The target was the bleomycin resistance protein from Alphaproteobacteria.

Target sequence: MLISTCGILPVRDLDVTAEFYTKLGFKETGRWTGSGYLIMVMDTVEVHFAHNPENDPATSQCAIYIRTDDVDTLSAHIETLGIPAEGFPRFKPAEDKSWEMRELHLLDPDGNLLRIGQFM

Starting nanobody (VHH), numbered sequentially along the chain like the target: EVQLVESGGGLVQAGGSLRLSCAASGSIFDIISIGWYRQAPGKQRVVVASILSDGSTYYSNSVKGRFTISRDNAKNTVYLQMNSLKPEDTAVYYCWLFKGSSSGYWGQGTQVTVSS

A model of the two together, with the target as the first chain:
């Protein structure tokens, strides 16, 4: 029986990543600076980060999809962080999508895409 | 588990003022953010104002300079002072609280109606 899965996202700077994801509401649960690894958790959602100083946000194709039972509260919180609509990071607030999901879209400072959605 | 109860809505003429209150059933010392959003009929919810844990505030452009958000940690209460109200401010106002959990906390809302 498989139990769970999580993303492993490339990042240029573990401290920048930890600060960004902490503002989103994640908590740091592990860090191995010598091997360049970071674990951040919110609720049951676990995301890992691997240090890659050569990462280029503009060419990133990394994405994860997160399901939530309350995309609107999370979207309201993230909006208060003042993340711009363009660049890295960037944020699009929750809105209804034609595939019957209500989703917010967020790129972290390294260009990793978080799609966070709730069934309508 | 924190429950939120909004109050202070009502009918007011344009140019008037209202003060909304959001009482939390538990401590708000360890919250990440707390605030207000509104929803007009047929429109999506929009954030109006919020406070982060460090005390910094956010206001949407449509209310900046007219609305003031504040908190009283001793009473576990957040306020929205709404001045210079316009008919465009007519909506149901909801408070929300984020503690870094995916489970949202919001009340049933309070109606604000601004007549011309």
């Amino acid at each position: 029986m498989l139990i769970s899965t999580c993303g492993i996202l490339p990042v240029r700077d573990l401290d920048v990543t930890a600060e960004f994801y902490t503002k989103l509401g994640f908590k740091e649960t592990g860090r191995w600076t010598g091997s360049g690894y970071l674990i951040m958790v919110m609720d049951t959602v676990e995301v890992h980060f691997a240090h890659n100083p050569e990462n280029d946000p503009a060419t990133s194709q990394c994405a994860i999809y997160i399901r939530t039972d309350d995309v609107d509260t999370l979207s309201a919180h993230i909006e208060t962080l003042g993340i711009p609509a363009e660049g890295f990071p960037r944020f699009k607030p929750a809105e209804d999508k034609s595939w019957e999901m209500r989703e917010l879209h967020l790129l972290d400072p390294d260009g990793n895409l978080l799609r966070i959605g709730q069934f309508m | 588990e924190v429950q939120l109860v909004e109050s202070g809505g009502g009918l007011v003429q344009a140019g008037g003022s209202l003060r909304l209150s959001c009482a939390a059933s538990g401590s708000i010392f360890d919250i990440i953010s707390i605030g207000w959003y509104r929803q007009a009929p047929g429109k999506q919810r929009v954030v109006v104002a919020s406070i982060l844990s460090d005390g910094s505030t956010y206001y949407s452009n449509s209310v900046k300079g007219r609305f003031t958000i504040s908190r009283d940690n001793a009473k576990n209460t957040v306020y929205l002072q709404m001045n210079s109200l316009k008919p465009e401010d007519t909506a149901v106002y909801y408070c929300w609280l984020f503690k870094g959990s995916s489970s949202g906390y919001w009340g049933q809302g309070t109606q604000v109606t601004v007549s011309s």

All structures and binding effects described here were inferred by computation, and none was measured.

Due to Ser33→Tyr + Tyr58→Leu in the binder, the interaction was predicted to be severely undermined relative to the starting design. Ser33, in CDR1, had lain against the target's His77 and formed a hydrogen bond with it, while Tyr58, in CDR2, had rested on Thr80 of the same target helix. The mutant could not be placed reliably on the target. A tyrosine ring may have been too large for the serine's place, and leucine lacked the flat face of Tyr58, but the two effects could not be separated.

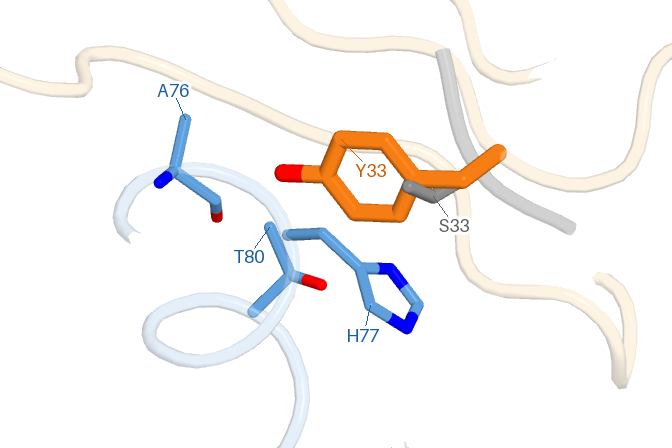
Ser33→Tyr, laid onto the earlier design's pose near Ala76, His77 and Thr80, with the old side chain in gray, the new one in orange and target residues in blue. Here and below, any dashes link polar atoms that lie close in one sampled model; the description keeps to bonds found in a majority of the models.

The replacement Ser50→Leu was classed as strongly affinity-reducing in the prediction. The binder's Ser50, in CDR2, had sat directly against the target's Thr80, and with leucine there the complex had no dependable structure. Leucine is both larger than serine and wholly nonpolar, so the result suggested a site suited to a small polar group. The starting design remained the running best.

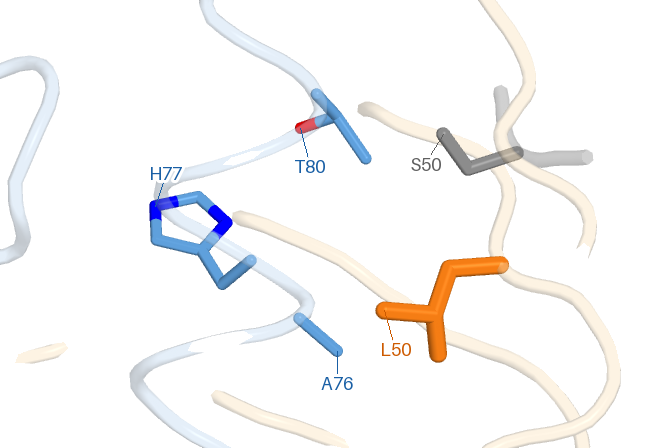
Ser50→Leu beside target residues Ala76, His77 and Thr80.

After Tyr58→Glu + Phe98→Trp, the computed affinity for the target was much lower. The binder's Phe98, in CDR3, had reached across a broad patch of the target made of Leu24, Gly25, Met42, Thr73, Leu74 and His77. No convincing binding mode emerged for the mutant. The larger indole might have overfilled this largely hydrophobic patch, or glutamate might have been a poor substitute for the ring lying on Thr80; neither could be blamed alone.

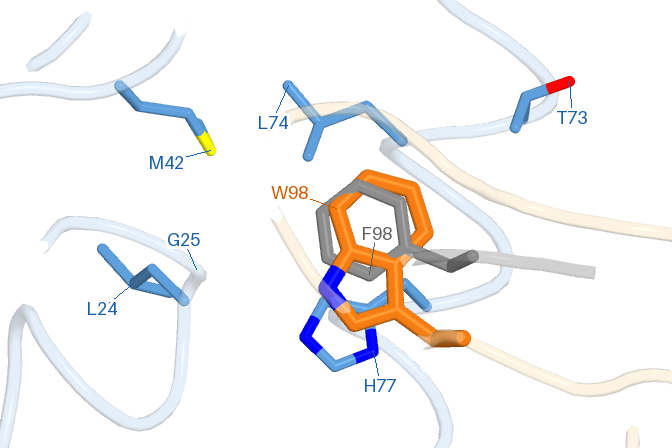
Phe98→Trp among target residues Leu24, Gly25, Met42, Thr73, Leu74 and His77.

After Trp96→Gln, the binder was expected to show a large loss in affinity relative to the running best. Trp96, in CDR3, had covered Ala76, His77 and Thr80 along one face of the target helix, and without it the placement of the binder became uncertain. A flexible, polar glutamine offers little of the broad, rigid surface with which an indole can span neighboring helical turns, which probably accounted for the loss.

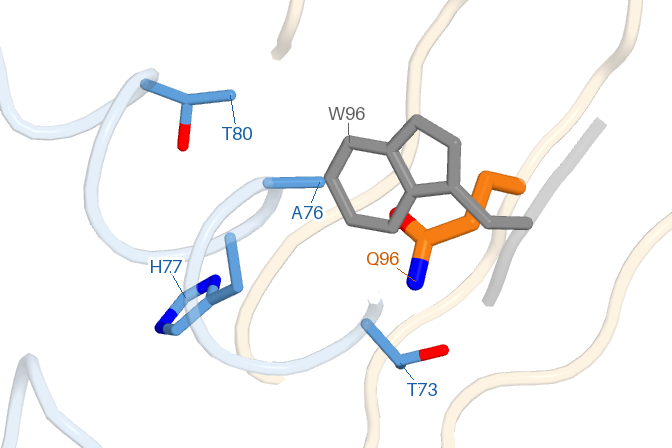
Trp96→Gln facing target residues Thr73, Ala76, His77 and Thr80.

Due to Thr57→Ile + Ser103→Lys, the modelled interaction was reinforced. Position 57, in CDR2, made no lasting contact with the target as either threonine or isoleucine. In CDR3, Ser103 had grazed the target's Asp69 and Asp70, whereas Lys103 only brushed Thr73. A positive charge might suit this acidic neighborhood, although the lysine formed no salt bridge.

The clearer changes lay in the binder's framework. Tyr37 gained a hydrogen bond to the backbone of the target's Ala76 and came to rest on Glu79 and Thr80. Meanwhile the binder's Gln44 lost its hydrogen bond to Arg102, Arg45 its salt bridge with Asp72, and Val47 its contact with Ala76. The binder appeared to have settled differently on the helix, though neither replacement could be given the credit. Both were carried forward in the new running best.

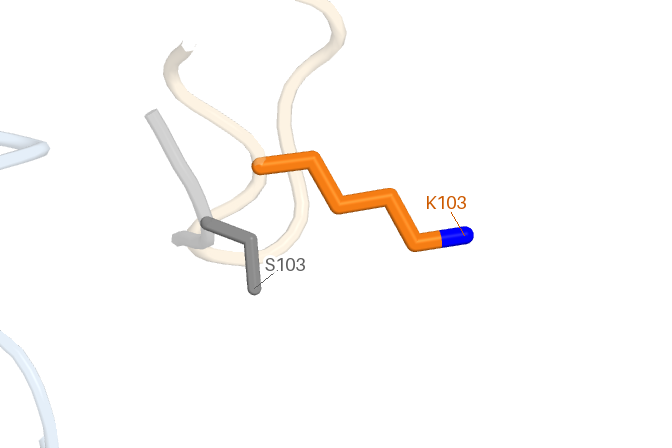
Ser103→Lys, with no target residue close enough to be drawn.

For Ser101→Gln, the predicted effect was strongly affinity-enhancing. The binder's Ser101, in CDR3, had formed a hydrogen bond with Asp43 in a target loop, whereas the glutamine made only a glancing contact with that residue. Elsewhere, the binder's Tyr37 lost its contact with Glu79. These changes did not explain the gain, although they indicated that the hydrogen bond from position 101 was dispensable. Gln101 joined Ile57 and Lys103 in the running best.

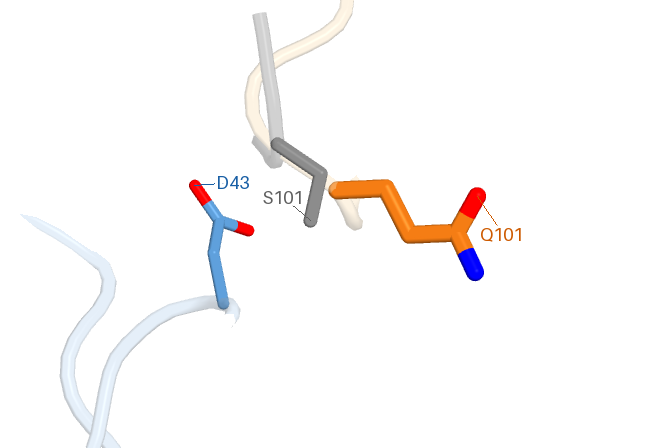
Ser101→Gln beside the target's Asp43.

After Ser50→Met, the expected affinity for the target was far lower. In the running best, the binder's Ser50 both lay against the target's Thr80 and formed a hydrogen bond to its backbone. The methionine mutant had no well-defined position on the target. Methionine adapts to tight spaces more readily than leucine, but it is still much longer than serine and has no hydroxyl, and its flexibility evidently did not make up for those differences.

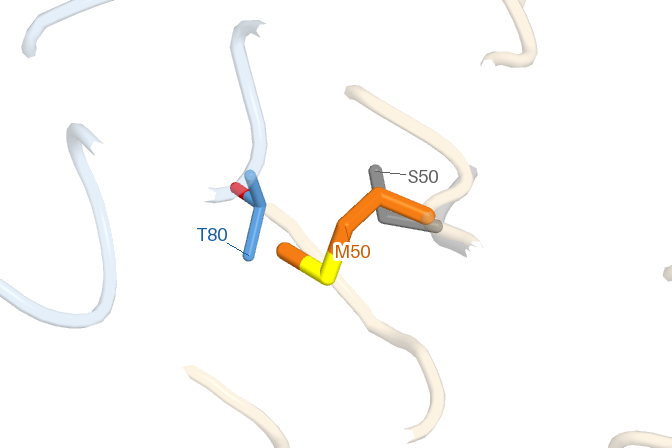
Ser50→Met, laid onto the earlier design's pose next to the target's Thr80.

After Gly104→Ala, the binder was predicted to fall well below the running best in affinity. This CDR3 position only skimmed the target's Thr73, both before and after the replacement, but its neighbors rearranged. The binder's Phe98 gained contact with Gly25 and lost Met42, and Gln101 formed hydrogen bonds with the backbone of Gly25. The binder's Trp96 also left Thr73, and Leu52 left Lys23.

Glycine can adopt backbone conformations that are costly for alanine, so the added methyl group may have reshaped the loop and shifted its aromatic side chains. The new hydrogen bonds did not compensate, and Gly104 was retained.

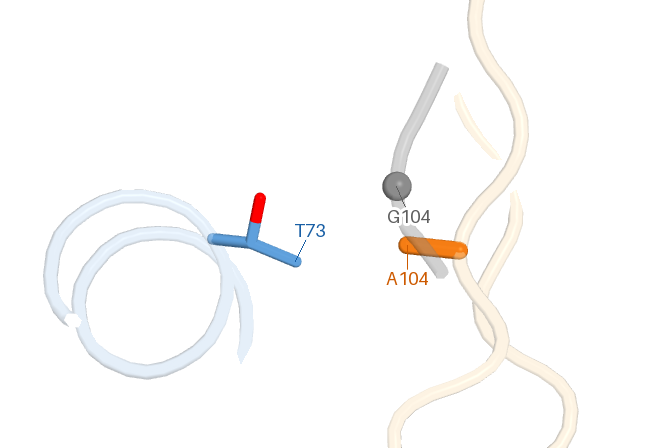
Gly104→Ala near the target's Thr73.

Due to Ser33→Arg + Tyr58→Ser, the computed interaction was greatly weakened. The binder's Ser33 had been hydrogen-bonded to His77, and Tyr58 by this stage lay on Gly82, in the target loop just beyond the helix. The mutant yielded no trustworthy complex. Arginine can donate hydrogen bonds, but at a much greater reach than serine, while serine at position 58 would leave little surface to cover Gly82. Either change could have been responsible.

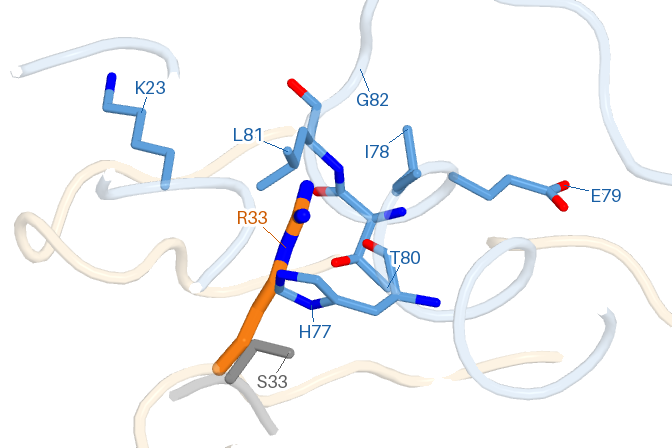
Ser33→Arg, laid onto the earlier design's pose near target residues Lys23, His77, Thr80 and Leu81.

The replacement Ser50→Arg was computed to be sharply affinity-reducing. It removed the small binder side chain that fitted against the target's Thr80 and bonded to its backbone, and no reliable arrangement of the two proteins was found. A guanidinium group can bond to a backbone carbonyl, but here it came on a long, charged side chain. Polarity alone therefore seemed insufficient; the donor probably had to sit close to the binder's own backbone.

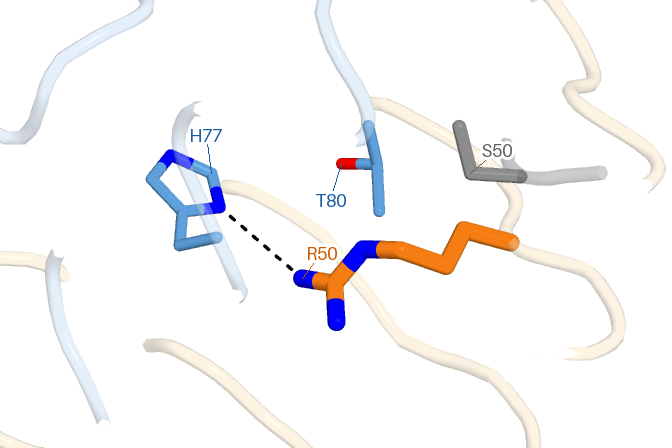
Ser50→Arg beside target residues His77 and Thr80.

After Leu52→Thr, the predicted affinity for the target was about the same. The binder's Leu52, in CDR2, had leaned on the target's Lys23 and Leu81, whereas the shorter threonine kept only a faint contact with Leu81. Elsewhere, the binder's Ile32 gained contact with Gly25 and Tyr58 with Thr80, while Val47 lost Glu79. Small adjustments may have offset the missing nonpolar surface, or that surface may have contributed little. With no clear gain, the running best kept leucine.

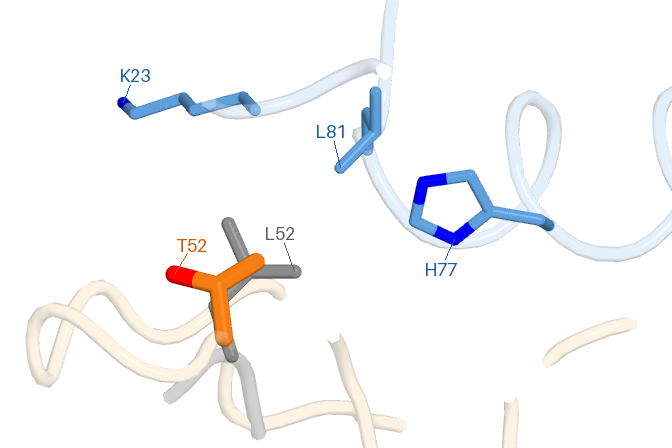
Leu52→Thr near target residues Lys23, His77 and Leu81.

After Tyr58→Phe + Ser102→Tyr, the binder was expected to have much less affinity than the running best. Tyr58 had covered the target's Gly82, and Ser102, in CDR3, had formed a hydrogen bond with the target's Asp43. The way the mutant bound could not be established. Phenylalanine preserved the ring at position 58, whereas tyrosine at 102 moved the hydroxyl far from where serine had held it. The latter was the more drastic change chemically, but this pair did not isolate it.

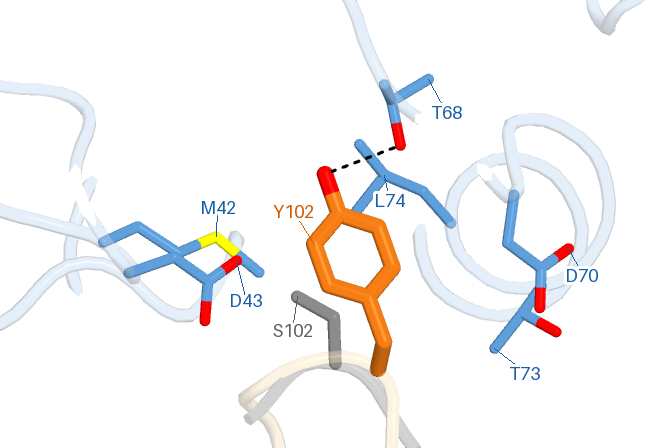
Ser102→Tyr among target residues Met42, Asp43, Asp70, Thr73 and Leu74.

Due to Ser102→Arg, the interaction was predicted to be badly undermined. Arginine might in principle have exchanged the serine's hydrogen bond with the target's Asp43 for a salt bridge, but the mutant found no secure position on the target. Complementary charge was thus not enough. The site appeared to call for a short hydrogen-bond donor, held at the distance that serine provided.

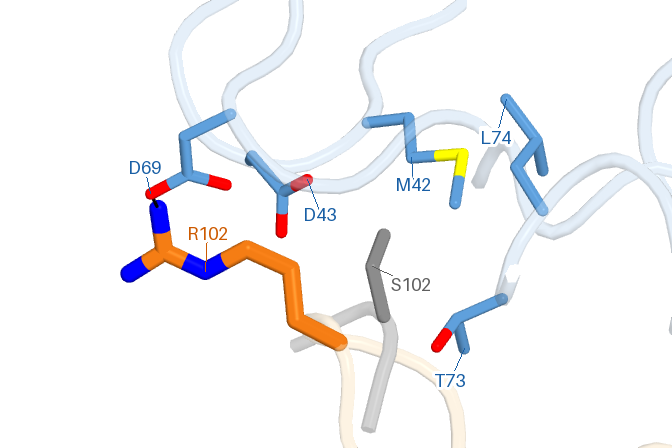
Ser102→Arg near target residues Met42, Asp43, Asp69, Thr73 and Leu74.

For Ser102→Gly, the modelled effect was strongly affinity-reducing. The binder still had a defined position, but its hydrogen bond to Asp43 was gone, and Gly102 made only fleeting contact with the target's Asp43, Asp70 and Thr73. Because glycine adds no bulk, crowding could not explain this result. The serine hydroxyl itself probably mattered, and the added freedom of the loop may have carried a further cost.

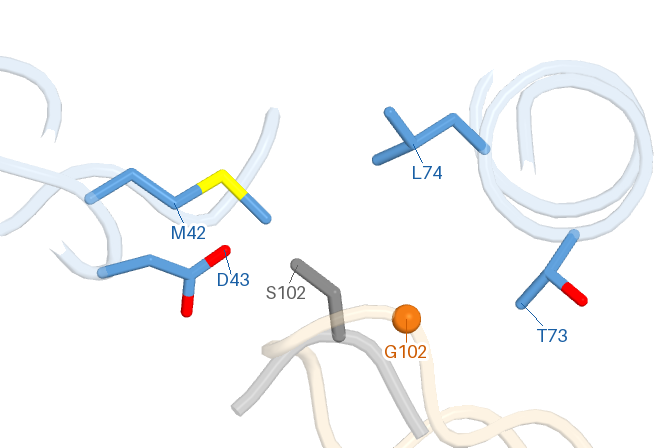
Ser102→Gly near target residues Met42, Asp43, Thr73 and Leu74.

After Ser33→Thr, the computed affinity for the target was much lower. The binder's Thr33 lay against the target's His77 but did not form the hydrogen bond that serine had made. Threonine keeps the hydroxyl and adds only a methyl group, yet that branch may have prevented the hydroxyl from turning toward the imidazole. A replacement that looked conservative was therefore costly, apparently because the bond depended on precise geometry.

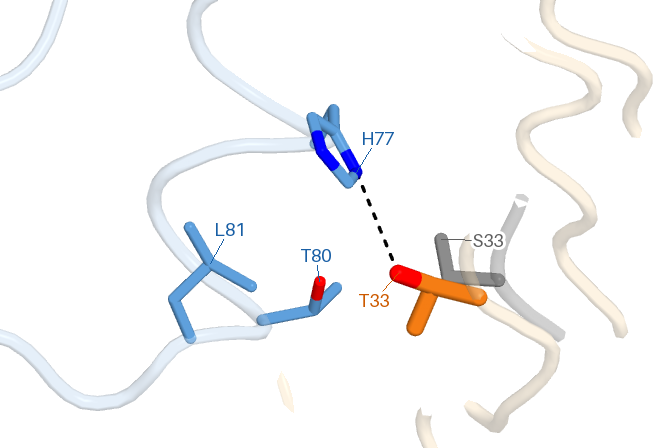
Ser33→Thr beside target residues His77, Thr80 and Leu81.

After Ser50→Ala, the binder was predicted to show a steep loss in affinity relative to the running best. Alanine removed only the oxygen through which Ser50 had bonded to the backbone of the target's Thr80, yet this left the complex without a credible structure. Excess size could have explained leucine, methionine and arginine, but not alanine. Together, these replacements suggested that the position needed a hydroxyl on a very short side chain.

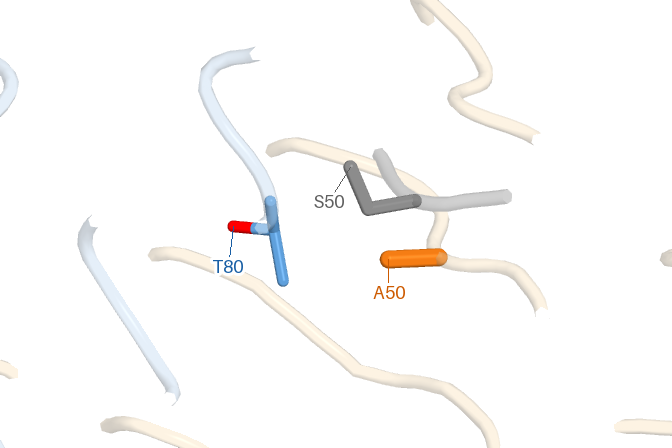
Ser50→Ala next to the target's Thr80.

Due to Ser33→Asn + Trp96→Met, the modelled interaction was greatly weakened. The binder's Asn33 rested on the target's Thr80 instead of bonding to His77. Met96 kept the contacts that tryptophan had made with Ala76 and His77, but no longer reached Thr73. Elsewhere in the binder, Ser50 lost its hydrogen bond to the Thr80 backbone and Leu52 parted from Lys23 and Leu81, while Tyr58 gained contact with Thr80 and the framework residue Trp106 bonded to Thr73.

The binder's fit along the helix seemed to have been disturbed. Both positions had been sensitive to single replacements, so the loss could not be assigned to just one.

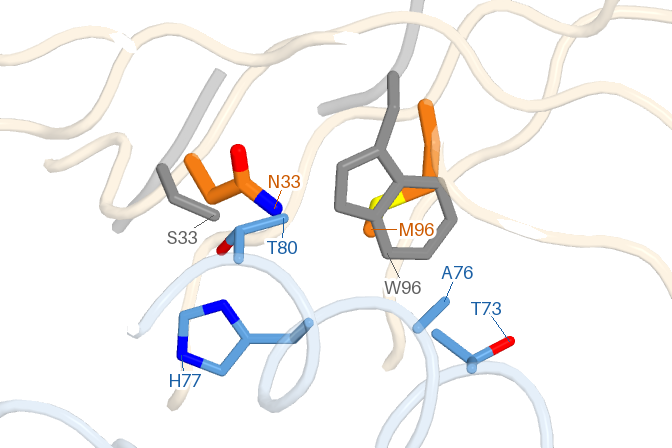
Ser33→Asn + Trp96→Met facing target residues Thr73, Ala76, His77 and Thr80.

The combination Ser33→Thr + Ser102→Gly was predicted to be strongly affinity-reducing. It altered the binder's hydrogen-bonding partners for both His77 and Asp43 of the target. Each replacement alone had been damaging but had left a recognizable binding mode, whereas together they left none that could be trusted. This was consistent with the two serines helping to locate the binder at separate points on the target.

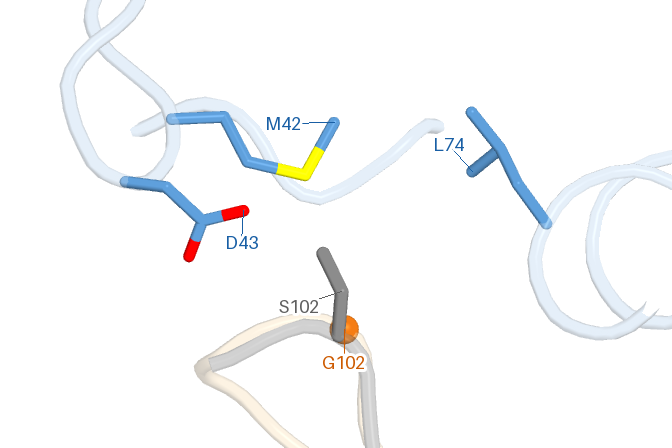
Ser102→Gly near target residues Met42, Asp43 and Leu74.

After Tyr58→Val + Ser102→Gly, the expected affinity for the target was far lower. The binder's Val58 contacted the target's Leu81, whereas the tyrosine had covered Gly82. Gly102 again made no hydrogen bond to Asp43 and only brushed Asp70 and Thr73. Since Ser102→Gly had caused a large predicted loss by itself, the result said little about valine, except that its new nonpolar contact did not rescue the mutant.

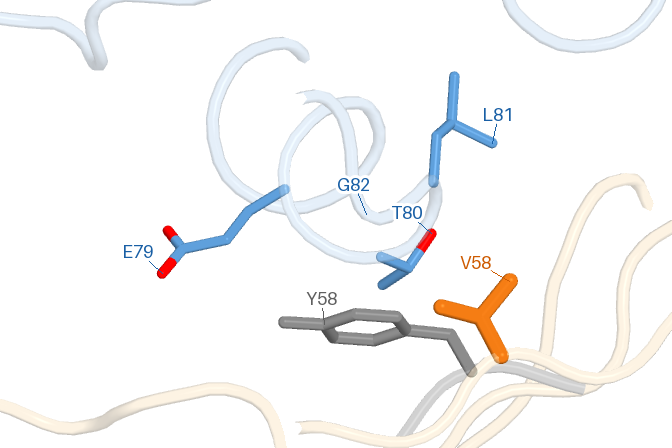
Tyr58→Val near target residues Glu79, Thr80, Leu81 and Gly82.

The best design overall carried Thr57→Ile + Ser101→Gln + Ser103→Lys. It was predicted to bind far better than the starting nanobody, and its interface was modelled with confidence.

Final sequence: EVQLVESGGGLVQAGGSLRLSCAASGSIFDIISIGWYRQAPGKQRVVVASILSDGSIYYSNSVKGRFTISRDNAKNTVYLQMNSLKPEDTAVYYCWLFKGQSKGYWGQGTQVTVSS

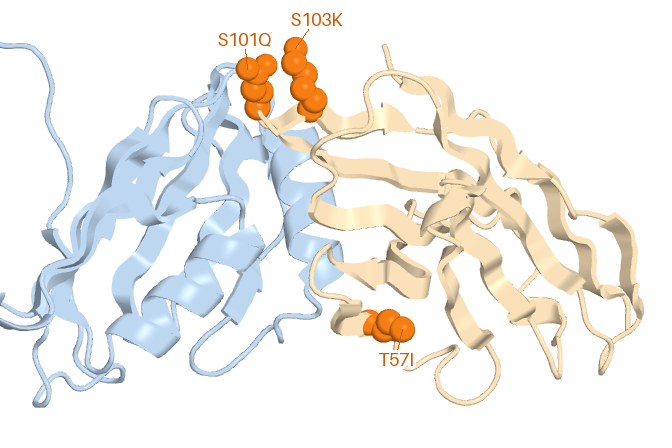
The whole final complex, with the target in pale blue, the binder in pale orange and the side chains that differ from the start as orange spheres.

The predictions favored a binder that covered the target helix from Thr73 to Leu81 with aromatic side chains and added short, precisely placed hydrogen bonds. The binder's Trp96 lay across Thr73, Ala76 and His77, where a broad ring appeared to be needed, and Phe98 occupied the patch of Met42, Thr73, Leu74 and His77. From the framework, Tyr37 bonded to the Ala76 backbone and Val47 met Glu79 and Thr80, while Tyr58 in CDR2 covered Gly82. Phe98 and Tyr58 were never replaced alone, and Tyr37 and Val47 not at all, so their exact requirements remained open.

The clearest preference was for serine at binder positions 33, 50 and 102, facing the target's His77, Thr80 backbone and Asp43, respectively. The predictions argued against enlarging any of these serines, removing the hydroxyl at 50 or 102, putting glutamine in place of Trp96, or giving Gly104 even a methyl group. Position 52 tolerated either leucine or threonine. The predicted gains came from Gln101 and from Ile57 with Lys103, all of which had little or no direct contact with the target, so the favored course was to preserve the central aromatics and serines and vary the loop positions at the margins.